Changes to a minibinder for a tail fiber assembly protein

The target was the tail fiber assembly protein of Lelliottia sp. V104_15.

Target sequence: MGKIFYSASKRGFFLEEDKAIYEDASGWPMDALEISQQMYEDLLSGQSNGQQIIPDATGYPVLVTPEVDPKVVTAQNTDQFNRLLIATSAAAFPLQSAVTLGIATSEDQSALAALQQYAIDLANTDLSQNPAAFPAAPAGVKLPI

Starting binder sequence: SEEEEEAEEIIEELKELKEEGDIEGFLEKLEEAERFLERIMGDPKAYLRFLVSYYERLNPDIKDPPFFEIYKKSLAQ

Co-folded model of the target and the binder:
Amino acid sequence: MGKIFYSASKRGFFLEEDKAIYEDASGWPMDALEISQQMYEDLLSGQSNGQQIIPDATGYPVLVTPEVDPKVVTAQNTDQFNRLLIATSAAAFPLQSAVTLGIATSEDQSALAALQQYAIDLANTDLSQNPAAFPAAPAGVKLPI
Amino acid sequence: SEEEEEAEEIIEELKELKEEGDIEGFLEKLEEAERFLERIMGDPKAYLRFLVSYYERLNPDIKDPPFFEIYKKSLAQ
């Protein structure tokens, strides 16, 4: 394999054997810096393991582990919590109403109890985790698609 | 709002039907309440406010069930 270059301005790798093609089109990046084959392979391996390739202060590519924004994580988990709570409450509403009227069957009462326990488990879920460890929903809890 | 007025009317009618012992009428109105809840399910706070009001007014003797406490915490946020 020929020489390998990285351009910080383009955020990409460029092969020397393709240089003529780039010169005929958008141009070879002026900030292209040669990297070793080993560095290229290490960068691609890190990227496949969830790391990001970004330029350092001198324009060379380095691996960084992206930090997840805690506010985004919490917001996404809160949205999922609300969806699960609403779905759980929708399943519980006719069952609780049957209990209120005194017409609930033993099956209705058992289903309601399972939904009540699920709601407790939802409320105890740590929404700051990525992903949150939401409990498995019992029968009757349906999320909109 | 019109939504809050509709919620109030549904809950008050359910309460009256329960007090009258009109189970068939209650179940018919319950279907209307379920359709209303489906229309507002994209607004979690409105949904939970309905449920708190419904349970408080129709089940005044109910002990604080896990749902009720969870609903109040969600509304406080």
């Amino acid at each position: 394999m020929g020489k390998i270059f990285y351009s910080a301005s383009k955020r990409g790798f460029f092969l020397e054997e393709d240089k003529a093609i780039y010169e005929d089109a958008s141009g070879w990046p002026m900030d292209a810096l040669e990297i070793s084959q080993q560095m290229y392979e290490d960068l691609l391996s890190g990227q496949s393991n969830g790391q990001q390739i970004i330029p350092d202060a001198t324009g060379y590519p380095v691996l960084v582990t992206p930090e997840v924004d805690p506010k985004v994580v919490t917001a996404q988990n809160t949205d999922q919590f609300n969806r699960l709570l609403i779905a759980t409450s929708a399943a519980a509403f006719p069952l609780q109403s049957a209990v209120t009227l005194g017409i609930a069957t033993s099956e209705d009462q058992s289903a309601l109890a399972a939904l009540q326990q699920y709601a407790i488990d939802l409320a105890n879920t740590d929404l700051s985790q990525n992903p949150a460890a939401f409990p498995a929903a019992p029968a009757g809890v349906k999320l909109p698609i | 709002s019109e939504e809050e007025e509709e919620a109030e009317e549904i809950i008050e009618e359910l309460k009256e039907l329960k007090e009258e012992g009109d189970i068939e009428g209650f179940l018919e109105k319950l279907e209307e309440a379920e359709r209303f809840l489906e229309r507002i399910m994209g607004d979690p706070k409105a949904y939970l406010r309905f449920l708190v009001s419904y349970y408080e007014r129709l089940n005044p003797d109910i002990k604080d069930p896990p749902f009720f406490e969870i609903y109040k915490k969600s509304l406080a946020q």

All structures and effects on binding described here were computed, not measured, and reflect how a predictive model judged the interface.

The first design put histidine in place of the binder's Lys18, lysine in place of Met41 and arginine in place of Tyr71. On the target, Lys18 had touched Thr100 and Met41 Ile86, while Tyr71 had lain against Leu85 and hydrogen-bonded to Ser89. The design was much less likely to bind, by the model, and was dropped. It had no reliable placement, perhaps because the new charges faced nonpolar side chains.

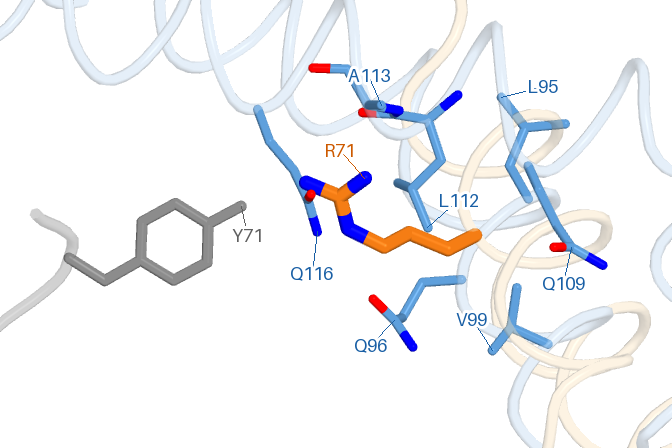
Arginine (orange) in place of Tyr71 (gray), overlaid on the earlier pose, with target residues including Leu95, Gln96 and Leu112 in blue. Throughout, dashed lines are the polar contacts of just the one model drawn; the text goes by what most predictions agree on, which may be fewer bonds.

The second design had isoleucine in place of Phe26, threonine in place of Glu34 and histidine in place of Tyr55, which had met the target's Leu101, Phe93 and Gln96, respectively. Predicted binding was far weaker, and the starting sequence remained the incumbent, the best design so far. The model found no convincing complex. Each replacement was smaller, so together they may have left gaps.

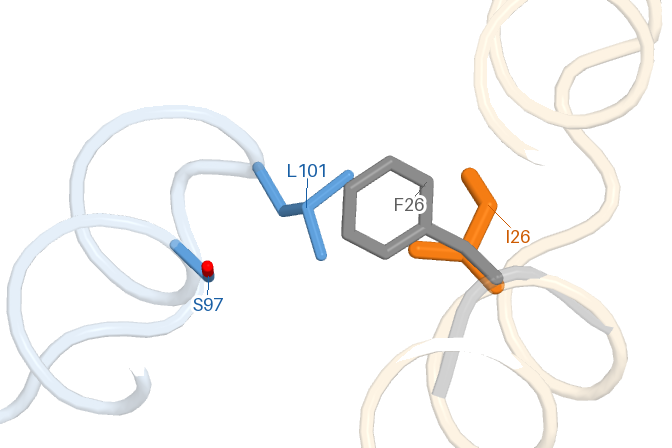
Isoleucine in place of Phe26, with the target's Ser97 and Leu101.

Next came glutamate in place of Phe26, lysine in place of Phe67 and arginine in place of Ile70. Phe26 had covered the target's Leu101, Phe67 a patch including Ala92, Leu115 and Ala119, and Ile70 an adjoining patch around Leu85 and Ile120. By the model, binding became much less likely. No dependable arrangement emerged, plausibly because burying charges against such surfaces strips away their water without compensation.

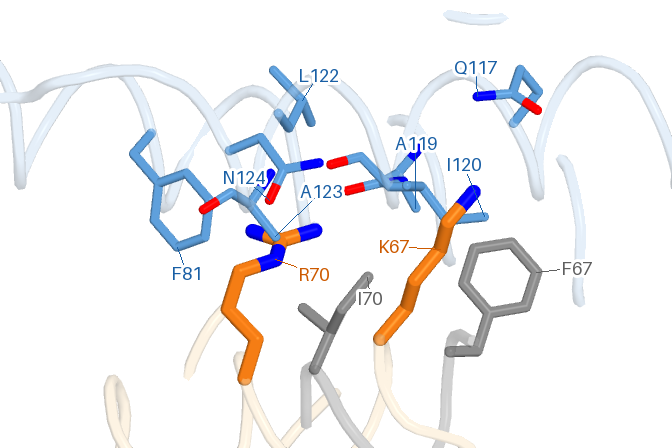
Lysine in place of Phe67 and arginine in place of Ile70, overlaid on the earlier pose, with the target's Phe81, Ile120 and Ala123.

The fourth design carried glutamate in place of Leu27, leucine in place of Glu34 and phenylalanine in place of Tyr54. Leu27 had touched the target's Leu101 and the others Phe93, with Tyr54 also hydrogen-bonding to Ser97. It was predicted to bind much more weakly. Leu34 and Phe54 still met Phe93, but the bond to Ser97 was gone, and Glu27 only grazed the target's Ile103. Losing the hydroxyl, the nonpolar contact with Leu101, or both could explain this.

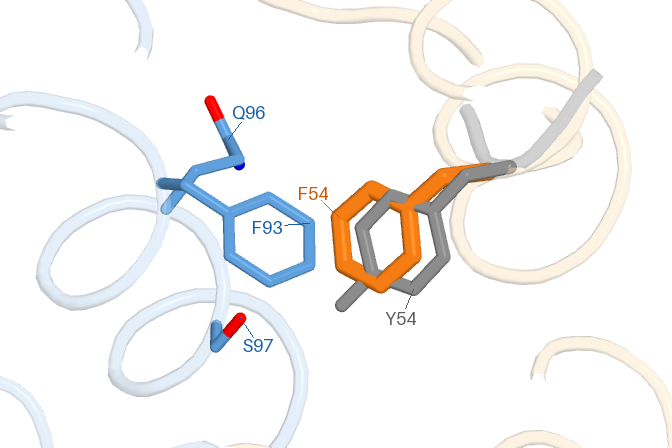
Phenylalanine in place of Tyr54, with the target's Phe93, Gln96 and Ser97.

Glutamine in place of Glu34 was then paired with leucine in place of Phe67. The glutamate had rested on the target's Phe93, and the phenylalanine on Thr88, Ala92, Leu115, Gln116 and Ala119. This design was predicted to bind more tightly and became the incumbent. Gln34 stayed on Phe93, while Leu67 kept only Gln116. Removing a charge beside an aromatic ring may have helped, but the contacts did not explain the gain.

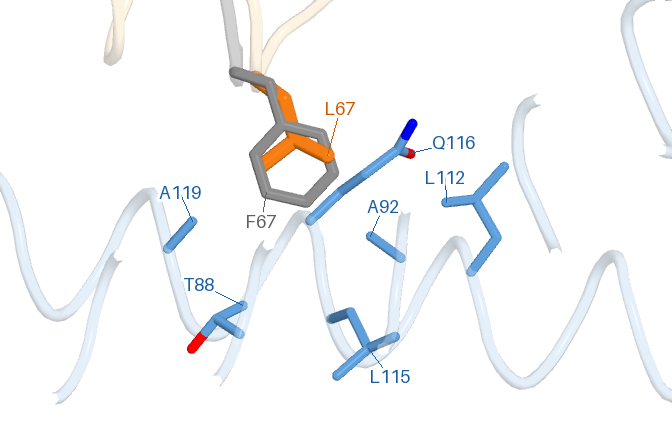
Leucine in place of Phe67, with the target's Thr88, Ala92, Leu115, Gln116 and Ala119.

The sixth design added arginine in place of Glu5, aspartate in place of Pro65 and leucine in place of Ile70. Only Ile70 had made steady contact, with the target's Leu85, Ala119, Ile120 and Ala123. The model found binding more likely, and all three changes were kept. Arg5 had no steady partner, but Asp65, in a loop, hydrogen-bonded to the target's Gln116, and Leu70 traded Ile120 for Phe81. Either the new bond or leucine's different branching could have improved the fit.

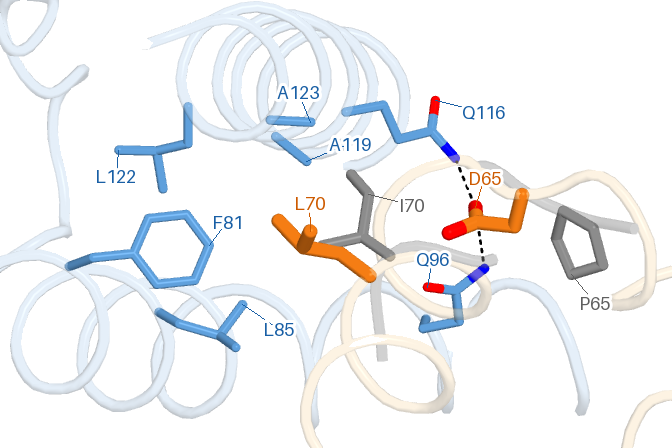
Leucine in place of Ile70 and aspartate in place of Pro65, with the target's Phe81, Leu85 and Gln116.

Phenylalanine in place of Tyr47, leucine in place of Ile62 and tryptophan in place of Leu70 followed. On the target, Tyr47 had touched Ile86 and hydrogen-bonded to Ser89, Ile62 had met Gln96, and Leu70 had sat among Phe81, Leu85, Ala119 and Ala123. Much weaker binding was predicted. The binder could not be placed with confidence. Tryptophan may have been too bulky there, although the other changes could also have mattered.

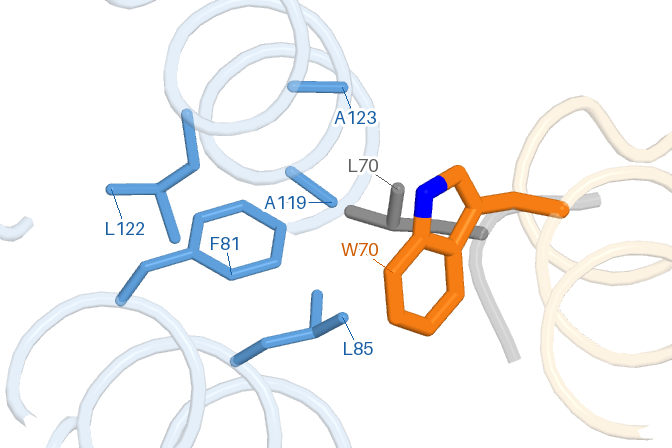
Tryptophan in place of Leu70, with the target's Phe81, Leu85, Ala119 and Ala123.

The eighth design put glutamate in place of both Phe26 and Ala33, and alanine in place of Ser74. Phe26 had lain on the target's Leu101 and Ala33 on Phe93, while Ser74 had brushed Phe81 and Leu85. It was far less likely to bind, by the model. The binder sat differently, with Glu33 forming a hydrogen bond to the target's Asn82 and a salt bridge to Arg83. The acids probably made the original nonpolar fit unfavorable.

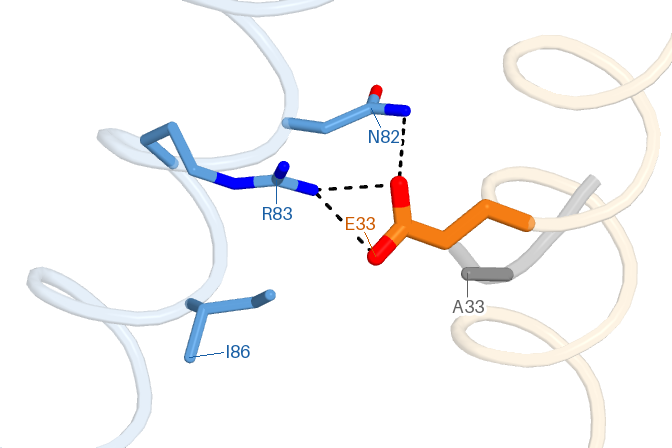
Glutamate in place of Ala33, with the earlier binder overlaid on this design's pose beside the target's Asn82, Arg83 and Ile86.

The ninth design had histidine in place of Lys18, phenylalanine in place of Leu48 and valine in place of Ser74. Lys18 had touched the target's Thr100, Leu48 had covered Leu85 and Ile86, and Ser74 had scarcely reached Phe81 and Leu85. Predicted to bind more tightly, it became the incumbent. His18 hydrogen-bonded to the backbone of Thr100, Phe48 kept the leucine's partners, and Val74 settled against Phe81. Fuller nonpolar coverage was a plausible cause, though no change was tested alone.

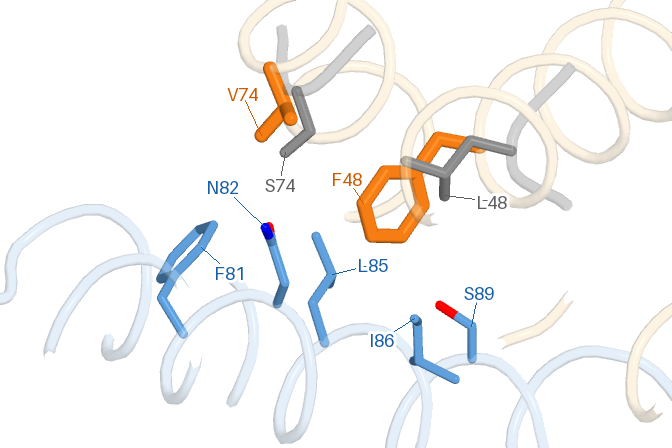
Phenylalanine in place of Leu48 and valine in place of Ser74, with the target's Phe81, Leu85 and Ile86.

Then came phenylalanine in place of Ile23, tryptophan in place of Tyr47 and valine in place of Leu51. Ile23 had met the target's Leu101 and Ile103, Tyr47 its Ile86, and Leu51 its Phe93. The model made binding much less likely. Trp47 spread onto the target's Ser89 and Ala90, but Phe23 lost Ile103, Val51 lost Phe93, and the hydrogen bonds to Thr100 disappeared. Larger rings and a shortened side chain may together have unsettled the packing.

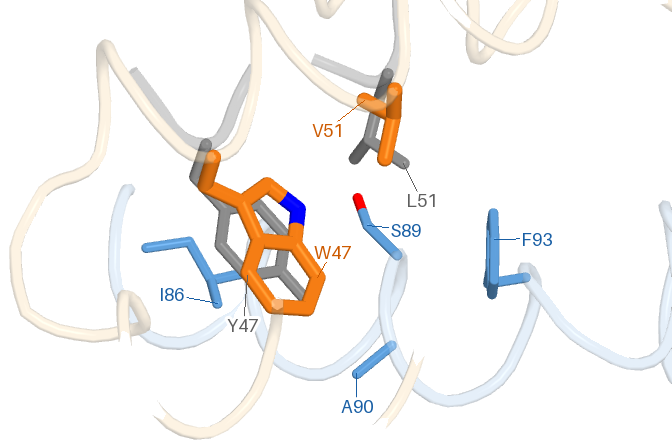
Tryptophan in place of Tyr47 and valine in place of Leu51, with the target's Ile86, Ser89, Ala90 and Phe93.

The eleventh design used glutamate in place of Leu51, phenylalanine in place of Tyr54 and proline in place of Lys73. Leu51 and Tyr54 had flanked the target's Phe93, the tyrosine also bonding to Ser97, and Lys73 had skimmed Ala123. It was predicted to bind far more weakly. Its placement was uncertain, and each change was suspect: a charge beside Phe93, a missing hydroxyl and a proline within a helix.

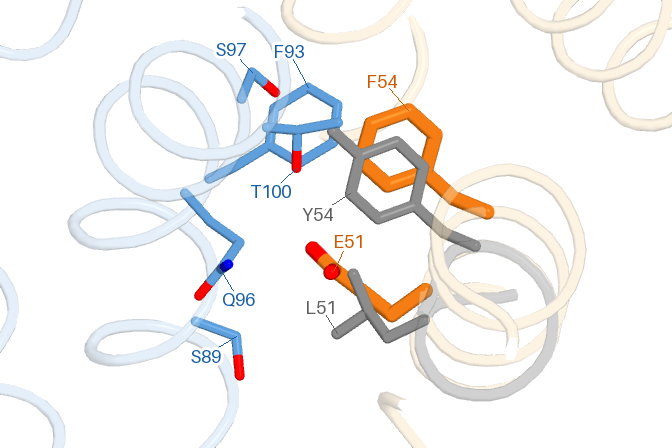
Phenylalanine in place of Tyr54 and glutamate in place of Leu51, with the target's Ser89, Phe93 and Ser97.

Histidine in place of Tyr54 was tried with tyrosine in place of Asp65 and methionine in place of Pro66. Tyr54 had engaged the target's Phe93 and Ser97, Asp65 had bonded to Gln116, and Pro66 had leaned on Gln116 and Ile120. Binding was much less likely, by the model. The binder shifted, and none of the new residues held a steady contact, suggesting that the old ones had helped to position it.

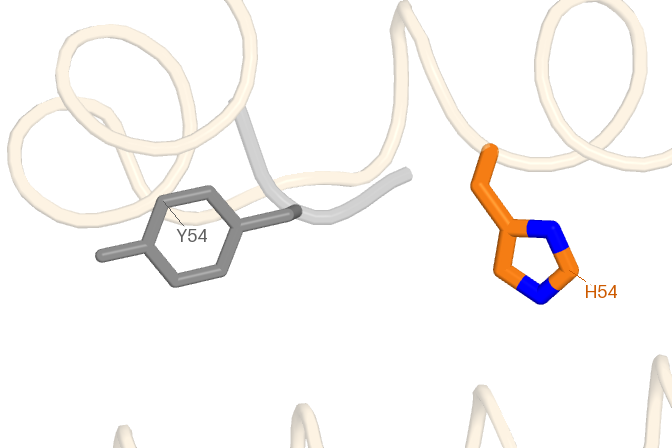
Histidine in place of Tyr54, with the earlier binder overlaid on this design's pose.

The thirteenth design put alanine in place of Tyr47, phenylalanine in place of Tyr54 and arginine in place of Tyr71. On the target, Tyr47 had touched Ile86, Tyr54 Phe93 and Ser97, and Tyr71 Leu85 and Ser89. The prediction was for much weaker binding. No trustworthy complex appeared, perhaps because aromatic packing was removed along with the hydroxyls that had bonded to the serines.

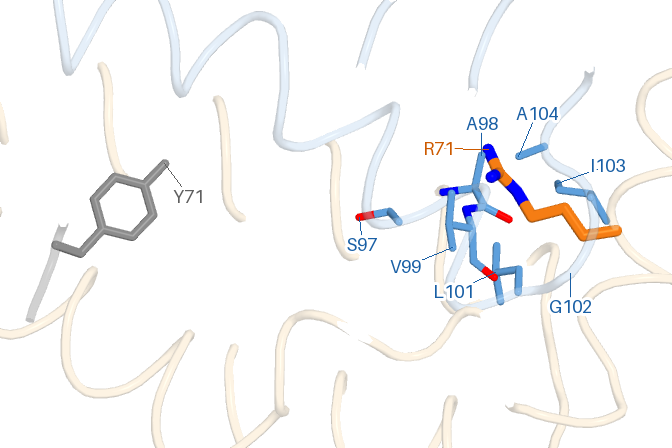
Arginine in place of Tyr71, overlaid on the earlier pose, with the target's Ser97, Leu101 and Ile103.

Alanine in place of Ile23, valine in place of Leu37 and asparagine in place of Phe48 came next. Ile23 had covered the target's Leu101 and Ile103, Leu37 its Phe93, and Phe48 its Leu85 and Ile86. This design was far less likely to bind, by the model. It lacked a well-defined position, probably because nonpolar surface had been removed all along the interface.

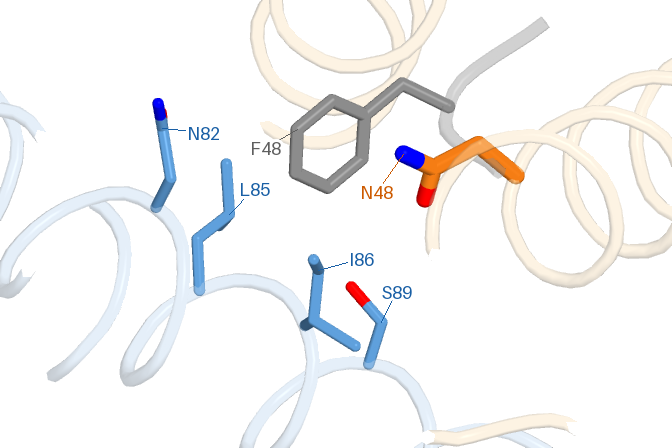
Asparagine in place of Phe48, with the target's Asn82, Leu85, Ile86 and Ser89.

The fifteenth design carried phenylalanine in place of Leu30, tyrosine in place of Phe48 and alanine in place of Tyr71. Leu30 had met the target's Phe93 and Ser97, Phe48 its Leu85 and Ile86, and Tyr71 its Leu85 and Ser89. Predicted binding weakened greatly. Phe30 added contact with the target's Pro94 and Tyr48 bonded to the backbone of Ile86, but Ala71 had no steady partner, and the binder's Ile23 and Leu27 left Leu101. The new contacts apparently could not repay the losses.

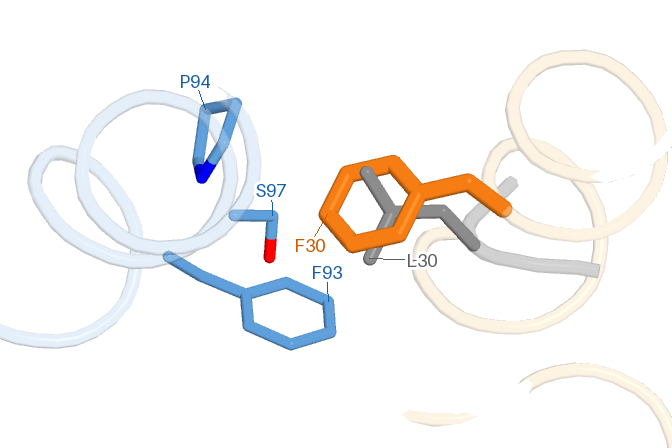
Phenylalanine in place of Leu30, with the target's Phe93, Pro94 and Ser97.

Another design had isoleucine in place of Ala33, leucine in place of Pro66 and valine in place of Leu70. Ala33 had touched the target's Phe93, Pro66 its Gln116 and Ile120, and Leu70 the patch around Phe81 and Ala119. It was predicted to bind more weakly. Ile33 and Leu66 kept those partners, Val70 exchanged Phe81 for Ile120, and the binder's Phe50 lost Phe93. Shape seemed to matter even among nonpolar side chains.

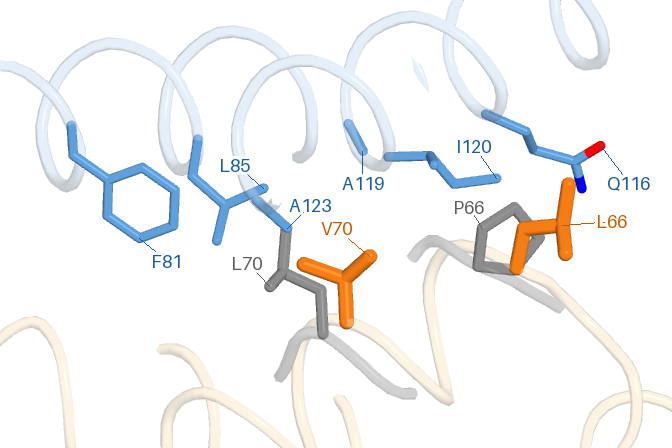
Valine in place of Leu70 and leucine in place of Pro66, with the target's Phe81, Leu85, Gln116 and Ile120.

The seventeenth design put lysine in place of both His18, which had bonded to the backbone of the target's Thr100, and Met41, which had rested on Ile86. It was about as likely to bind, by the model, and the incumbent stayed. Lys18 touched Thr100 without the bond, and Lys41 only brushed Ile86. This tolerance suggested that arginine at position 71 had been the first design's main problem, and that the ninth owed more to Phe48 or Val74 than to His18.

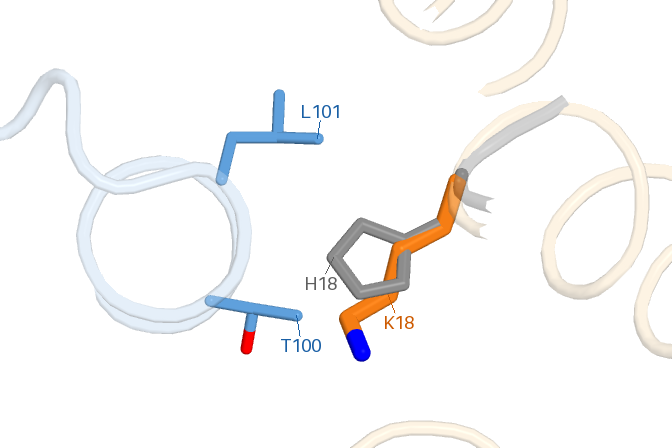
Lysine in place of His18, with the target's Thr100 and Leu101.

Methionine in place of His18 was then combined with glutamate in place of Leu67. His18 had bonded to the target's Thr100, and Leu67 had touched Ala119. The model predicted weaker binding. Glu67 hydrogen-bonded to the target's Gln116, but Met18 hardly reached Thr100 and Leu101, and the binder's Asn59 lost its own bond to Thr100. Loosening there, or a charge near Ala119, may have outweighed the new bonding.

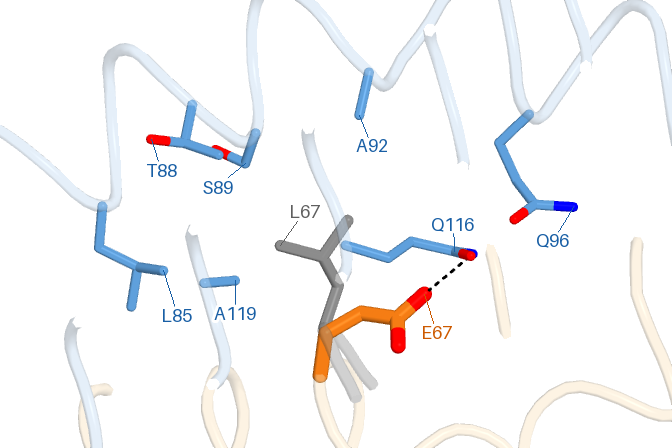
Glutamate in place of Leu67, with the target's Thr88, Ala92, Gln116 and Ala119.

The ninth design was the best overall and was predicted to bind much more tightly than the start. Its accumulated changes were Arg5, His18, Gln34, Phe48, Asp65, Leu67, Leu70 and Val74.

Final binder sequence: SEEEREAEEIIEELKELHEEGDIEGFLEKLEEAQRFLERIMGDPKAYFRFLVSYYERLNPDIKDDPLFELYKKVLAQ

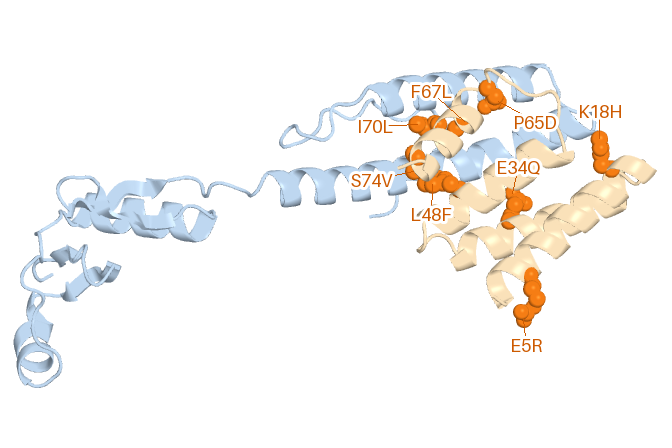
The final complex, with the target pale blue, the binder pale orange and side chains that differ from the start as orange spheres.

The predictions favored a broad, closely fitted nonpolar face, although grouped changes left each position's role an inference. The target's Phe93 was surrounded by the binder's Leu30, Ala33, Leu37, Phe50, Leu51 and Tyr54, together with neutral Gln34. At one end, the binder's Ile23, Phe26 and Leu27 covered the target's Leu101. At the other, aromatic side chains at binder positions 47, 48 and 71, leucine at 70 and valine at 74 covered the patch formed by the target's Phe81, Leu85 and Ile86. The favored polar groups had specific target partners: Tyr54 with Ser97, Tyr71 with Ser89, Asn59 with Thr100 and Asp65 with Gln116.

Lysine was tolerated at binder positions 18 and 41, but the predictions went against designs that put charges on the nonpolar face, shortened its leucines to valine, introduced tryptophan at 47 or 70, or replaced Tyr54 or Tyr71. New hydrogen bonds or a salt bridge did not rescue designs that had given up this packing.